The starting design is a 67-residue minibinder that rests its first helix, the following loop and its third helix against a DOMON domain-containing protein from the mimosoid clade.

Target sequence: MQTMLKLVLGFSVLTSLFLTSSAQNCSNYTFNSSRVFSKCRDLPHLSSHLYWTFNQSSGQLDIAYRHDGINSTNKWVAWALNPTGSLTAAMPGAQALVAILQNGTTRAYTSPISSYSTQLQAGNLSFPVTGLTATYQNSEIIIFATLSLNRNVSSMIHTWQEGMVSGSTPQAHAMSSDNLNAKETLNLV

Starting binder sequence: KIWNLKEFIESAEDAFIQPGLTKKEVKFIKEFLKKFRKENKNRKSFSIEDLVKTAKEIQRKIEEMRQ

Predicted complex (target, then binder):
């Protein structure tokens, strides 16, 4: 009885992991690098997952934004924090990390967003960013960065978006429910 | 999610003004929403379905402008 139960449980765990491998939840995901994060959240839209470690004593935020199901070799994805935003104004003042996937290779840059700057132009964010990189493997784009935030911050608006590229230029995304609602309050602590 | 008119217009502008639009297209969206606010001044609530419907109308008109 116990030996069969242990074998059945082992088999069920393996088959469950195997059956869910294409869109793994954040708690069961392992990065190819040795990166580890203390918190994660499966975001409600755009097949997106956020991982973070916030050291409130230093204000340092380590993040990974993972977008799975990337079946094109020419896309952009972006994840942003908005220190001055709200759920009705998540885009103006957003401080974005942008990944461009072009012909199967990635590059990443920072872009501050305003109501008047809609082209994701490269530019410095309102907080320091280090270690910015992006990867494309296994149909996933992942953005990694370290952000230096105010130590008194406990939550912030974040937003994420995706679209196609024309050459190297981001194009507006489809106006679907997922694309229009990819925003929420992020609790850092 | 249910919005009043003010919240709906703010949420719509935030969602519709996105990367890849030209200045002319951004201006069009702002004017469209200004007109929408006037035409719906007596409506008390809006849903996510209203947001998507409005987005699709705007997207159709922008596509016409690009031709």
């Amino acid at each position: 009885m116990q030996t069969m139960l242990k074998l059945v449980l082992g088999f069920s765990v393996l088959t469950s992991l195997f059956l869910t491998s294409s869109a793994q939840n954040c708690s069961n995901y392992t990065f190819n690098s040795s990166r580890v994060f203390s918190k994660c959240r499966d975001l409600p839209h755009l097949s997106s997952h956020l991982y973070w470690t916030f050291n409130q004593s230093s204000g340092q935020l380590d993040i990974a934004y993972r977008h799975d199901g990337i079946n094109s070799t020419n896309k952009w994805v972006a994840w942003a924090l908005n220190p001055t935003g709200s759920l009705t104004a998540a885009m103006p003042g957003a401080q974005a990390l942008v990944a461009i996937l072009q012909n199967g290779t990635t590059r990443a840059y920072t872009s501050p967003i305003s109501s008047y700057s809609t082209q994701l132009q490269a530019g410095n964010l309102s907080f320091p960013v280090t270690g910015l990189t992006a990867t494309y493997q296994n149909s996933e784009i992942i953005i990694f960065a370290t952000l230096s935030l105010n130590r008194n911050v406990s939550s912030m608006i974040h937003t994420w978006q995706e679209g196609m590229v024309s050459g190297s230029t981001p194009q507006a995304h489809a106006m679907s429910s997922d694309n229009l609602n990819a925003k929420e309050t992020l609790n850092l602590v | 999610k249910i919005w009043n008119l003010k919240e709906f217009i703010e949420s719509a502008e935030d969602a519709f003004i996105q990367p890849g639009l030209t200045k002319k297209e951004v201006k069009f969206i702002k004017e469209f929403l200004k007109k929408f606010r006037k035409e719906n001044k007596n409506r008390k609530s809006f849903s996510i379905e209203d947001l998507v419907k409005t987005a699709k109308e705007i997207q159709r008109k922008i596509e016409e402008m690009r031709q």

On the binder's first helix, D14 meets the target's T88 to M91 loop, while A15 and F16 lie against target L180. Binder loop residues 18 to 21 reach target W76, T118, L120, A172 and H173, and the third helix covers target M175, S177 and L180. All structures and binding changes here are computed, not measured, and reflect how a structure prediction model rates each interface. Each candidate is made from the template, the best design so far.

The first candidate carries S11N and D14M in the first helix. S11 only grazes target T88 and K183, whereas D14 forms a salt bridge with K183 and hydrogen bonds to the backbone of target A90 and M91. Predicted affinity falls sharply, and no reliable pose emerges. Methionine cannot reproduce the carboxylate's polar bonds, a likely cause, although S11N may contribute.

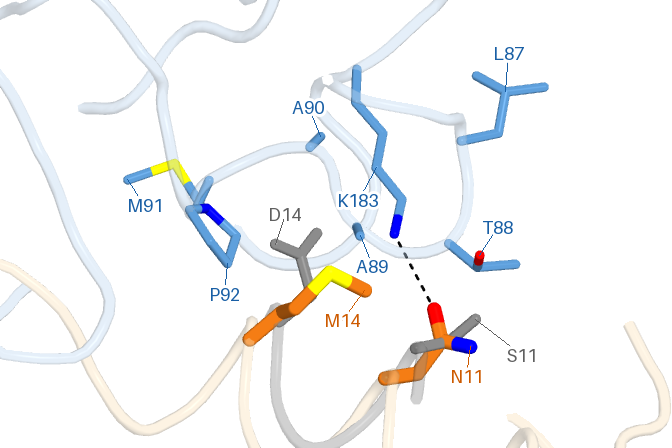
S11N and D14M near target T88, A90, M91 and K183, with old side chains gray, new ones orange and target residues blue. Each close-up shows one of several predicted models, with close polar atoms joined by dashes; a bond that most other predictions lack is treated as absent in the text.

Next come L21E and V52S. Loop residue L21 touches target A172 and bonds through its backbone to target T118, while V52 in the third helix rests on target S177. The candidate ranks lower, with an uncertain placement. Both swaps replace nonpolar side chains with polar ones, which may weaken the packing.

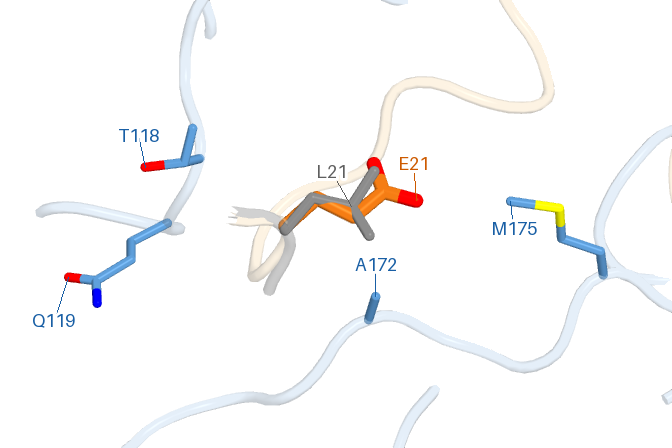
L21E with target T118, Q119, A172 and M175.

L51T and Q59D alter the third helix, where L51 lies against target L180 and Q59 against target M175. The pair is predicted to be harmful, and the model cannot place the binder with confidence. The shorter, more polar replacements probably cover these hydrophobic residues less well.

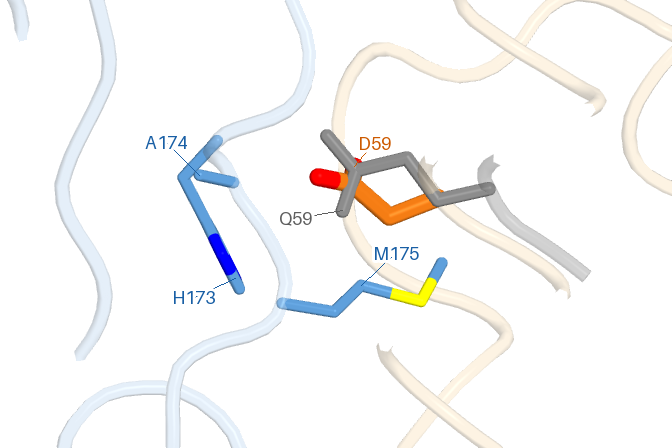
Q59D beside target H173, A174 and M175.

P19E and L21I both fall in the loop. P19 sits against target W76 and L120 and shares a backbone hydrogen bond with target A172, which L21 also touches. This candidate scores far below the template and has no dependable pose. A charged glutamate plausibly suits proline's nonpolar surroundings poorly, though its effect cannot be separated from that of L21I.

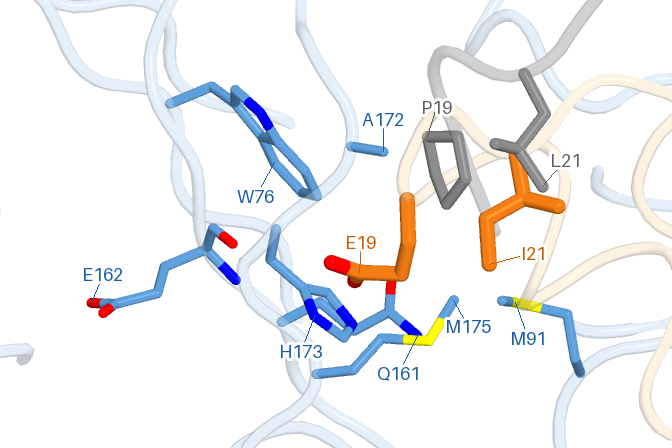
P19E and L21I laid onto the template's pose, near target W76, M91, A172 and H173.

Another candidate combines I17Q in the loop with V26M in the second helix. I17 brushes target M91 and T118, and V26 just reaches T118. The swaps are expected to hurt badly, and the binding arrangement becomes uncertain. Such light contacts do not explain so large a loss.

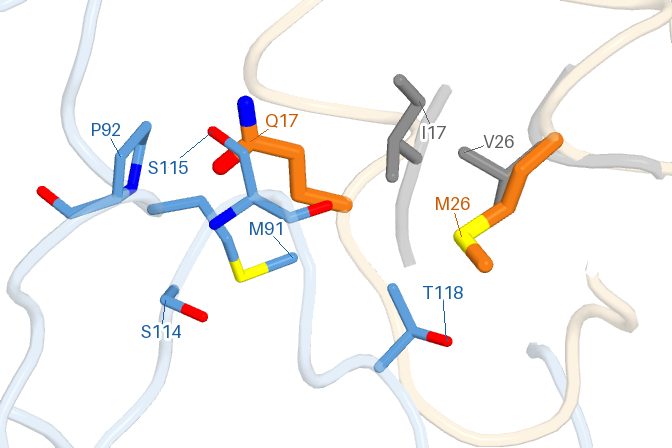
I17Q and V26M overlaid on the template's pose, with target M91, P92, S115 and T118.

E10Y and P19H change a first-helix residue that skims target T88 and the proline that lies on target W76 and L120. The candidate ranks much lower, without a trustworthy pose. Histidine is larger and more polar than proline and leaves the backbone freer, any of which could unsettle the loop. The share due to E10Y is unknown.

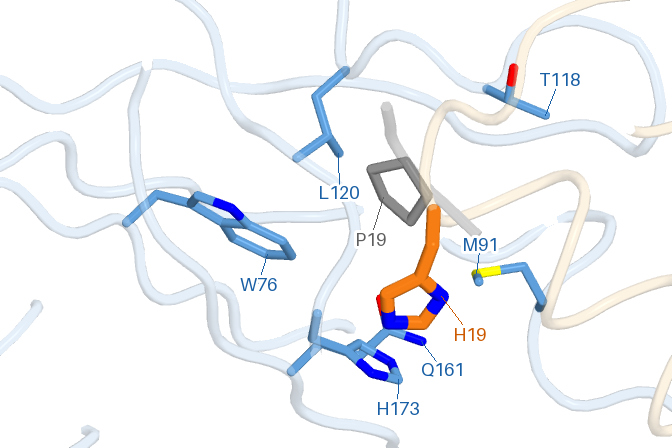
P19H placed on the template's pose, among target W76, M91, L120 and H173.

E10A is then paired with L51Y, replacing the glutamate near target T88 and the leucine against target L180. Predicted affinity drops steeply, and the model finds no convincing placement. Tyrosine may be too bulky for the leucine's place, but the pair does not isolate that effect.

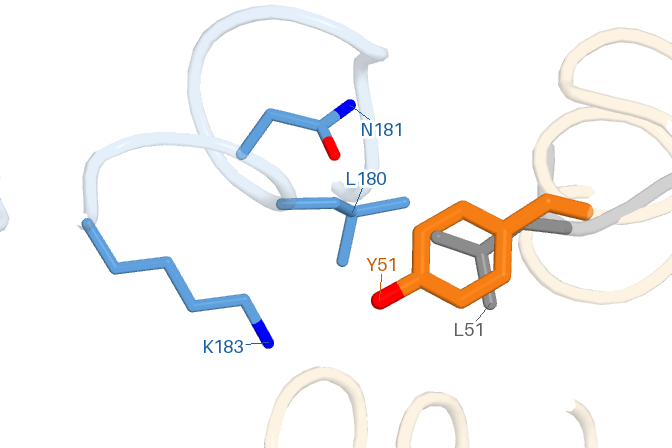
L51Y beside target L180, N181 and K183.

A15Y and F16I change neighbors in the first helix. Both original residues contact target L180, and F16 also covers target M175. The combination is predicted to be very harmful and leaves the pose unresolved. Crowding by a large ring at position 15 and loss of the ring at position 16 are both plausible causes.

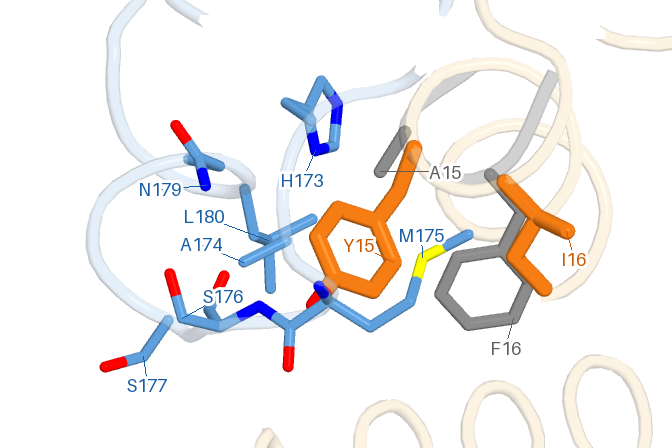
A15Y and F16I with target H173, M175, S177 and L180.

Q18N and P19Q return to the loop. Q18 lies against target A172 and H173, hydrogen bonding to the latter, and P19 contacts target W76 and L120. The candidate scores far below the template, with no clear docking arrangement. Losing proline's rigid ring may again be responsible, and the shorter asparagine may also fall short of H173.

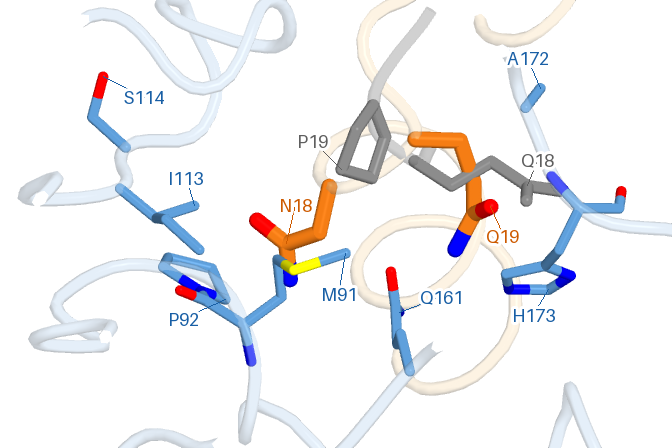
Q18N and P19Q superposed on the template's pose, near target M91, P92, A172 and H173.

Q18Y and G20F put aromatic rings on either side of the proline. Q18 hydrogen bonds to target H173, while G20 offers only a backbone bond to target T118. Predicted affinity rises, and this candidate becomes the template. Y18 packs against target A172, H173 and M175, and F20 keeps the backbone bond while reaching target Q119, T169 and P170. Binder E7 and E10 engage target T88, although A15 and F16 leave target L180 and P19 loses its bond to A172. The added packing may outweigh these losses, but neither swap can be credited alone.

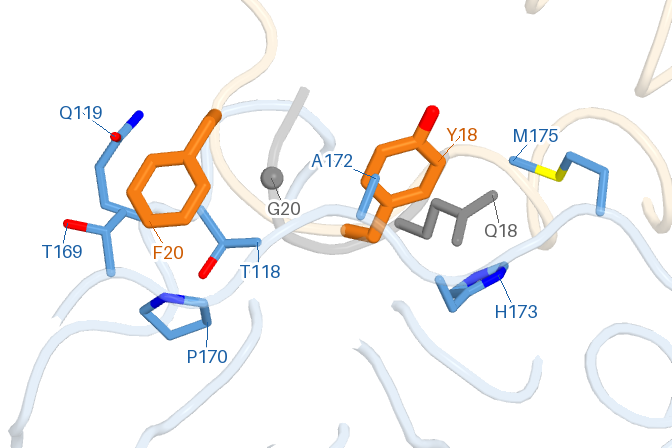
Q18Y and G20F with target T118, Q119, P170, H173 and M175.

On the new template, L51I alone changes the third-helix leucine that rests on target L180. The candidate ranks far lower. I51 makes only glancing contact with L180. Since the two side chains are isomers, shape appears to matter: branching closer to the backbone probably spoils the fit.

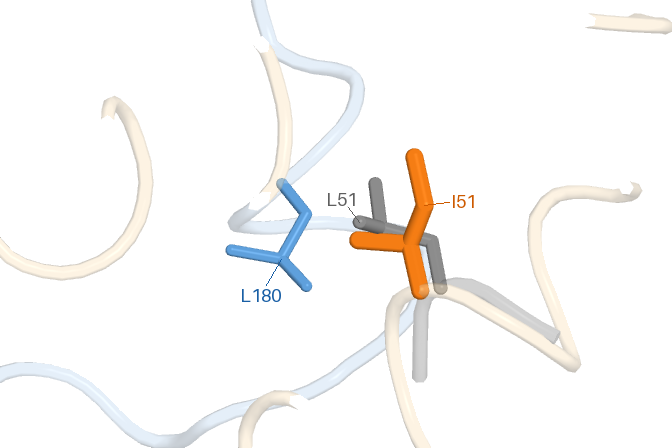
L51I next to target L180.

F16Y and L21F follow. In this template F16 contacts target Y116 and M175, and L21 lightly touches target Y116, S117 and Q119. The pair is expected to hurt. Y16 retains only M175, and F21 grazes target T118. Binder Y18 also loses target A172 and M175, while F20 trades Q119 for target Q171 and A172. The larger side chains may disturb the loop's packing.

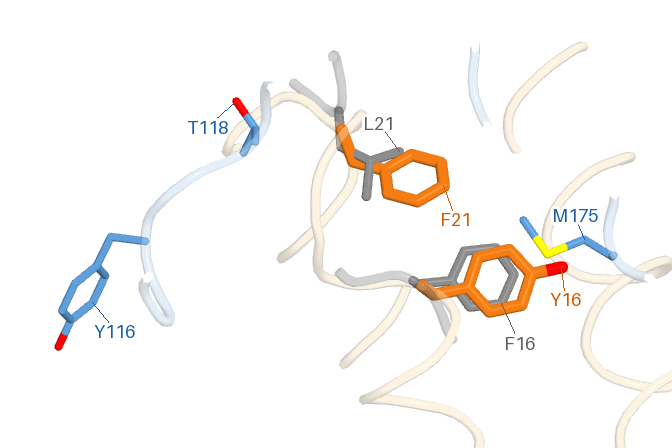
F16Y and L21F with target Y116, T118 and M175.

F16R replaces the same phenylalanine, against target Y116 and M175, with no accompanying swap. Predicted affinity falls a long way, and the binder has no well-defined position. A flexible, charged arginine is probably a poor substitute for a nonpolar ring beside methionine.

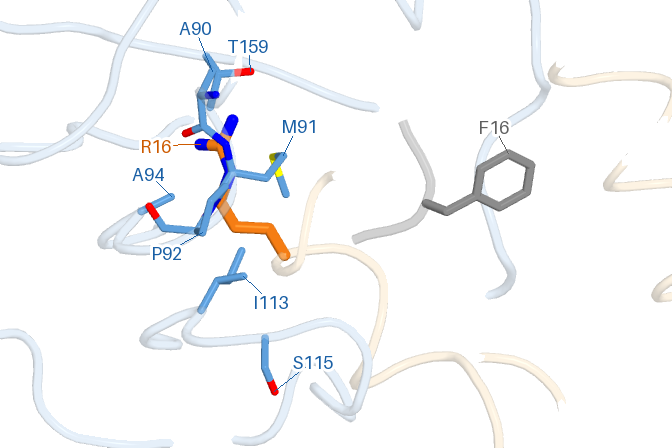
F16R laid onto the template's pose, with target A90, M91, P92 and I113.

I29S puts a small polar residue in the second helix, where I29 leans on target Y116. The swap is predicted to be helpful and is carried forward. S29 has no persistent target contact, but the loop rearranges. P19 gains packing with target I113 and backbone bonds to target T118 and Q119, while F20 loses its T118 bond and its contact with target T169. The benefit therefore seems indirect, perhaps from giving the loop room to settle differently.

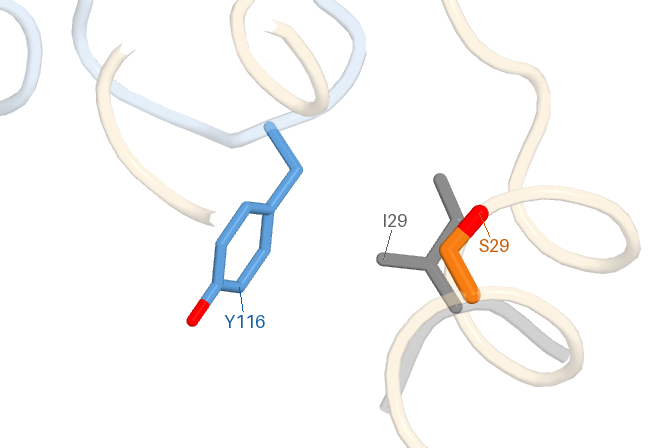
I29S beside target Y116.

Y18Q restores the original glutamine, together with K56Q in the third helix. Y18 now lies among target M91, P92, I113, S115 and Y116, and K56 rests on target M175. The candidate scores far below the template. Q18 hydrogen bonds to target H173 and Q56 to the backbone of M175, but binder I17 and K30 lose Y116, and F20 loses its bond to target Q119. The new polar bonds apparently fail to compensate, with neither swap isolated as the cause.

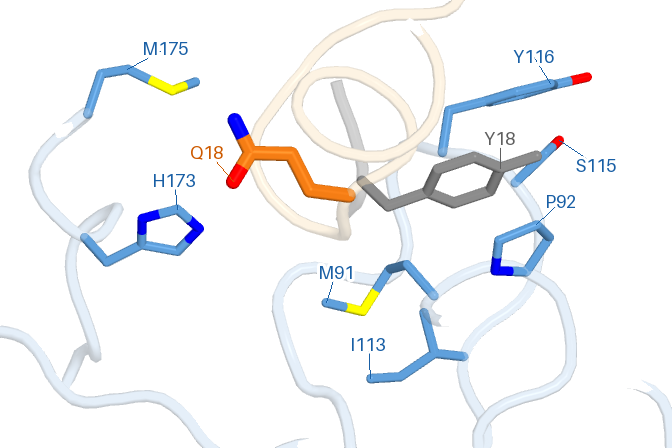
Y18Q with target M91, P92, I113, Y116 and H173.

Y18G and F20G remove both loop rings. Y18 occupies the target patch around M91 and Y116, while F20 contacts target W76, Q119, L120 and P170 to A172. The candidate ranks higher and becomes the template. The pose shifts: G18 makes a backbone bond with target S117, G20 barely meets the target, and P19 takes up W76 and P170. Binder S11 also gains a backbone bond to target T88. Glycine's small size and flexibility may let the proline settle where the phenylalanine lay.

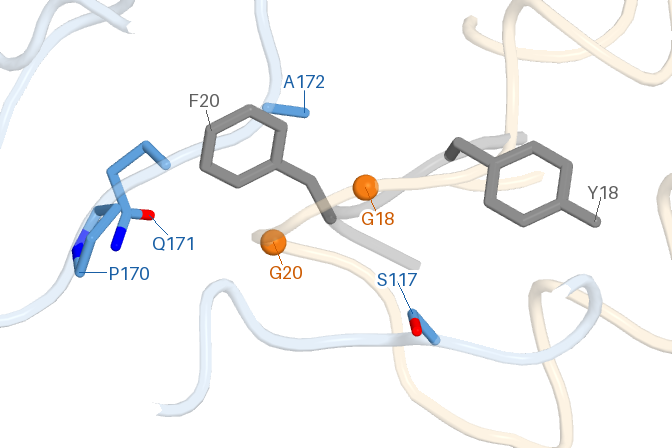
Y18G and F20G, with the old binder laid onto the new pose, near target S117, P170, Q171 and A172.

F16G and V52Y remove a ring from the first helix and add one to the third. F16 contacts target M175, and V52 contacts target S177. The pair is predicted to be strongly harmful. G16 makes no lasting contact, while Y52 reaches target M175 and S176. Some packing appears elsewhere, but the backbone bonds of binder S11 and G18 disappear. The new tyrosine seemingly cannot replace F16, and it may itself displace the binder.

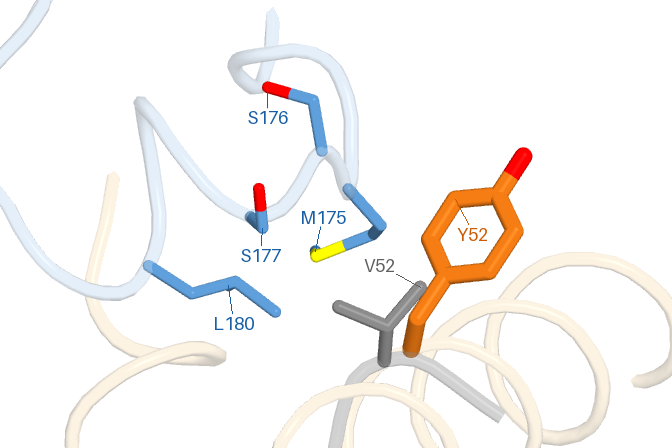
V52Y with target M175, S176, S177 and L180.

P19L changes only the loop proline, which nestles among target W76, Q119, L120 and P170 and bonds to the backbone of target A172. Predicted affinity falls sharply, and no credible pose remains. Because leucine is also nonpolar, proline's compact ring and constrained backbone are probably what this site favors, consistent with the earlier paired swaps at this position.

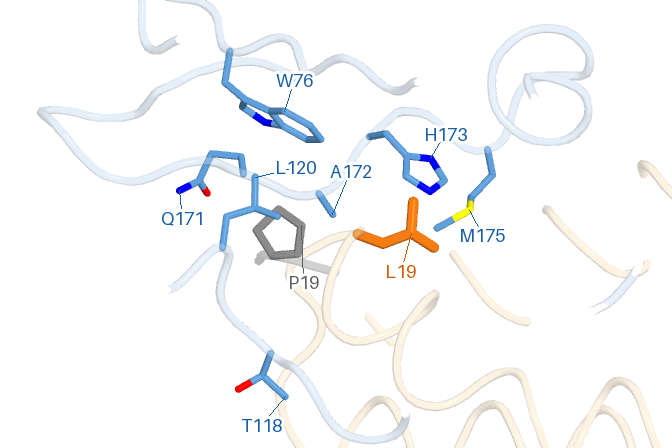
P19L overlaid on the template's pose, near target W76, T118, L120 and A172.

The best design overall is the template produced by Y18G and F20G. It differs from the start only by Q18G and I29S, since position 20 has returned to glycine. It ranks far above the starting design, and its interface is predicted with confidence.

Final binder sequence: KIWNLKEFIESAEDAFIGPGLTKKEVKFSKEFLKKFRKENKNRKSFSIEDLVKTAKEIQRKIEEMRQ

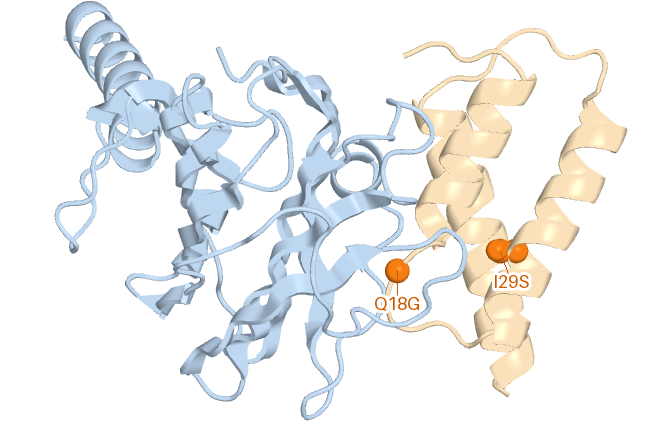
The final complex, with the target pale blue, the binder pale orange and side chains that differ from the start shown as orange spheres.

The predictions favor a binder that places proline at position 19 against target W76, L120 and P170, with glycines on either side and loop backbone bonds to target S117 and A172. Aromatic residues at 18 and 20 together improve on the start, but glycines rank higher still once position 29 is serine. At position 29, serine is preferred to isoleucine even though it gives up a direct contact.

On the helices, the predictions favor phenylalanine at 16 against target M175 and leucine at 51 against target L180, each supported by a single swap. Binder A55, K56 and Q59 complete the cover over M175, while I48 and V52 meet target N181 and S177. At the target's T88 to M91 loop, aspartate at 14 supplies backbone hydrogen bonds and a salt bridge to target K183, with binder E7, E10, S11 and I17 alongside, although the case for D14 rests on its contacts and a paired swap. The changes to avoid, by these predictions, are replacing P19, putting arginine at 16 or otherwise removing its ring, and altering the shape of L51, even to isoleucine.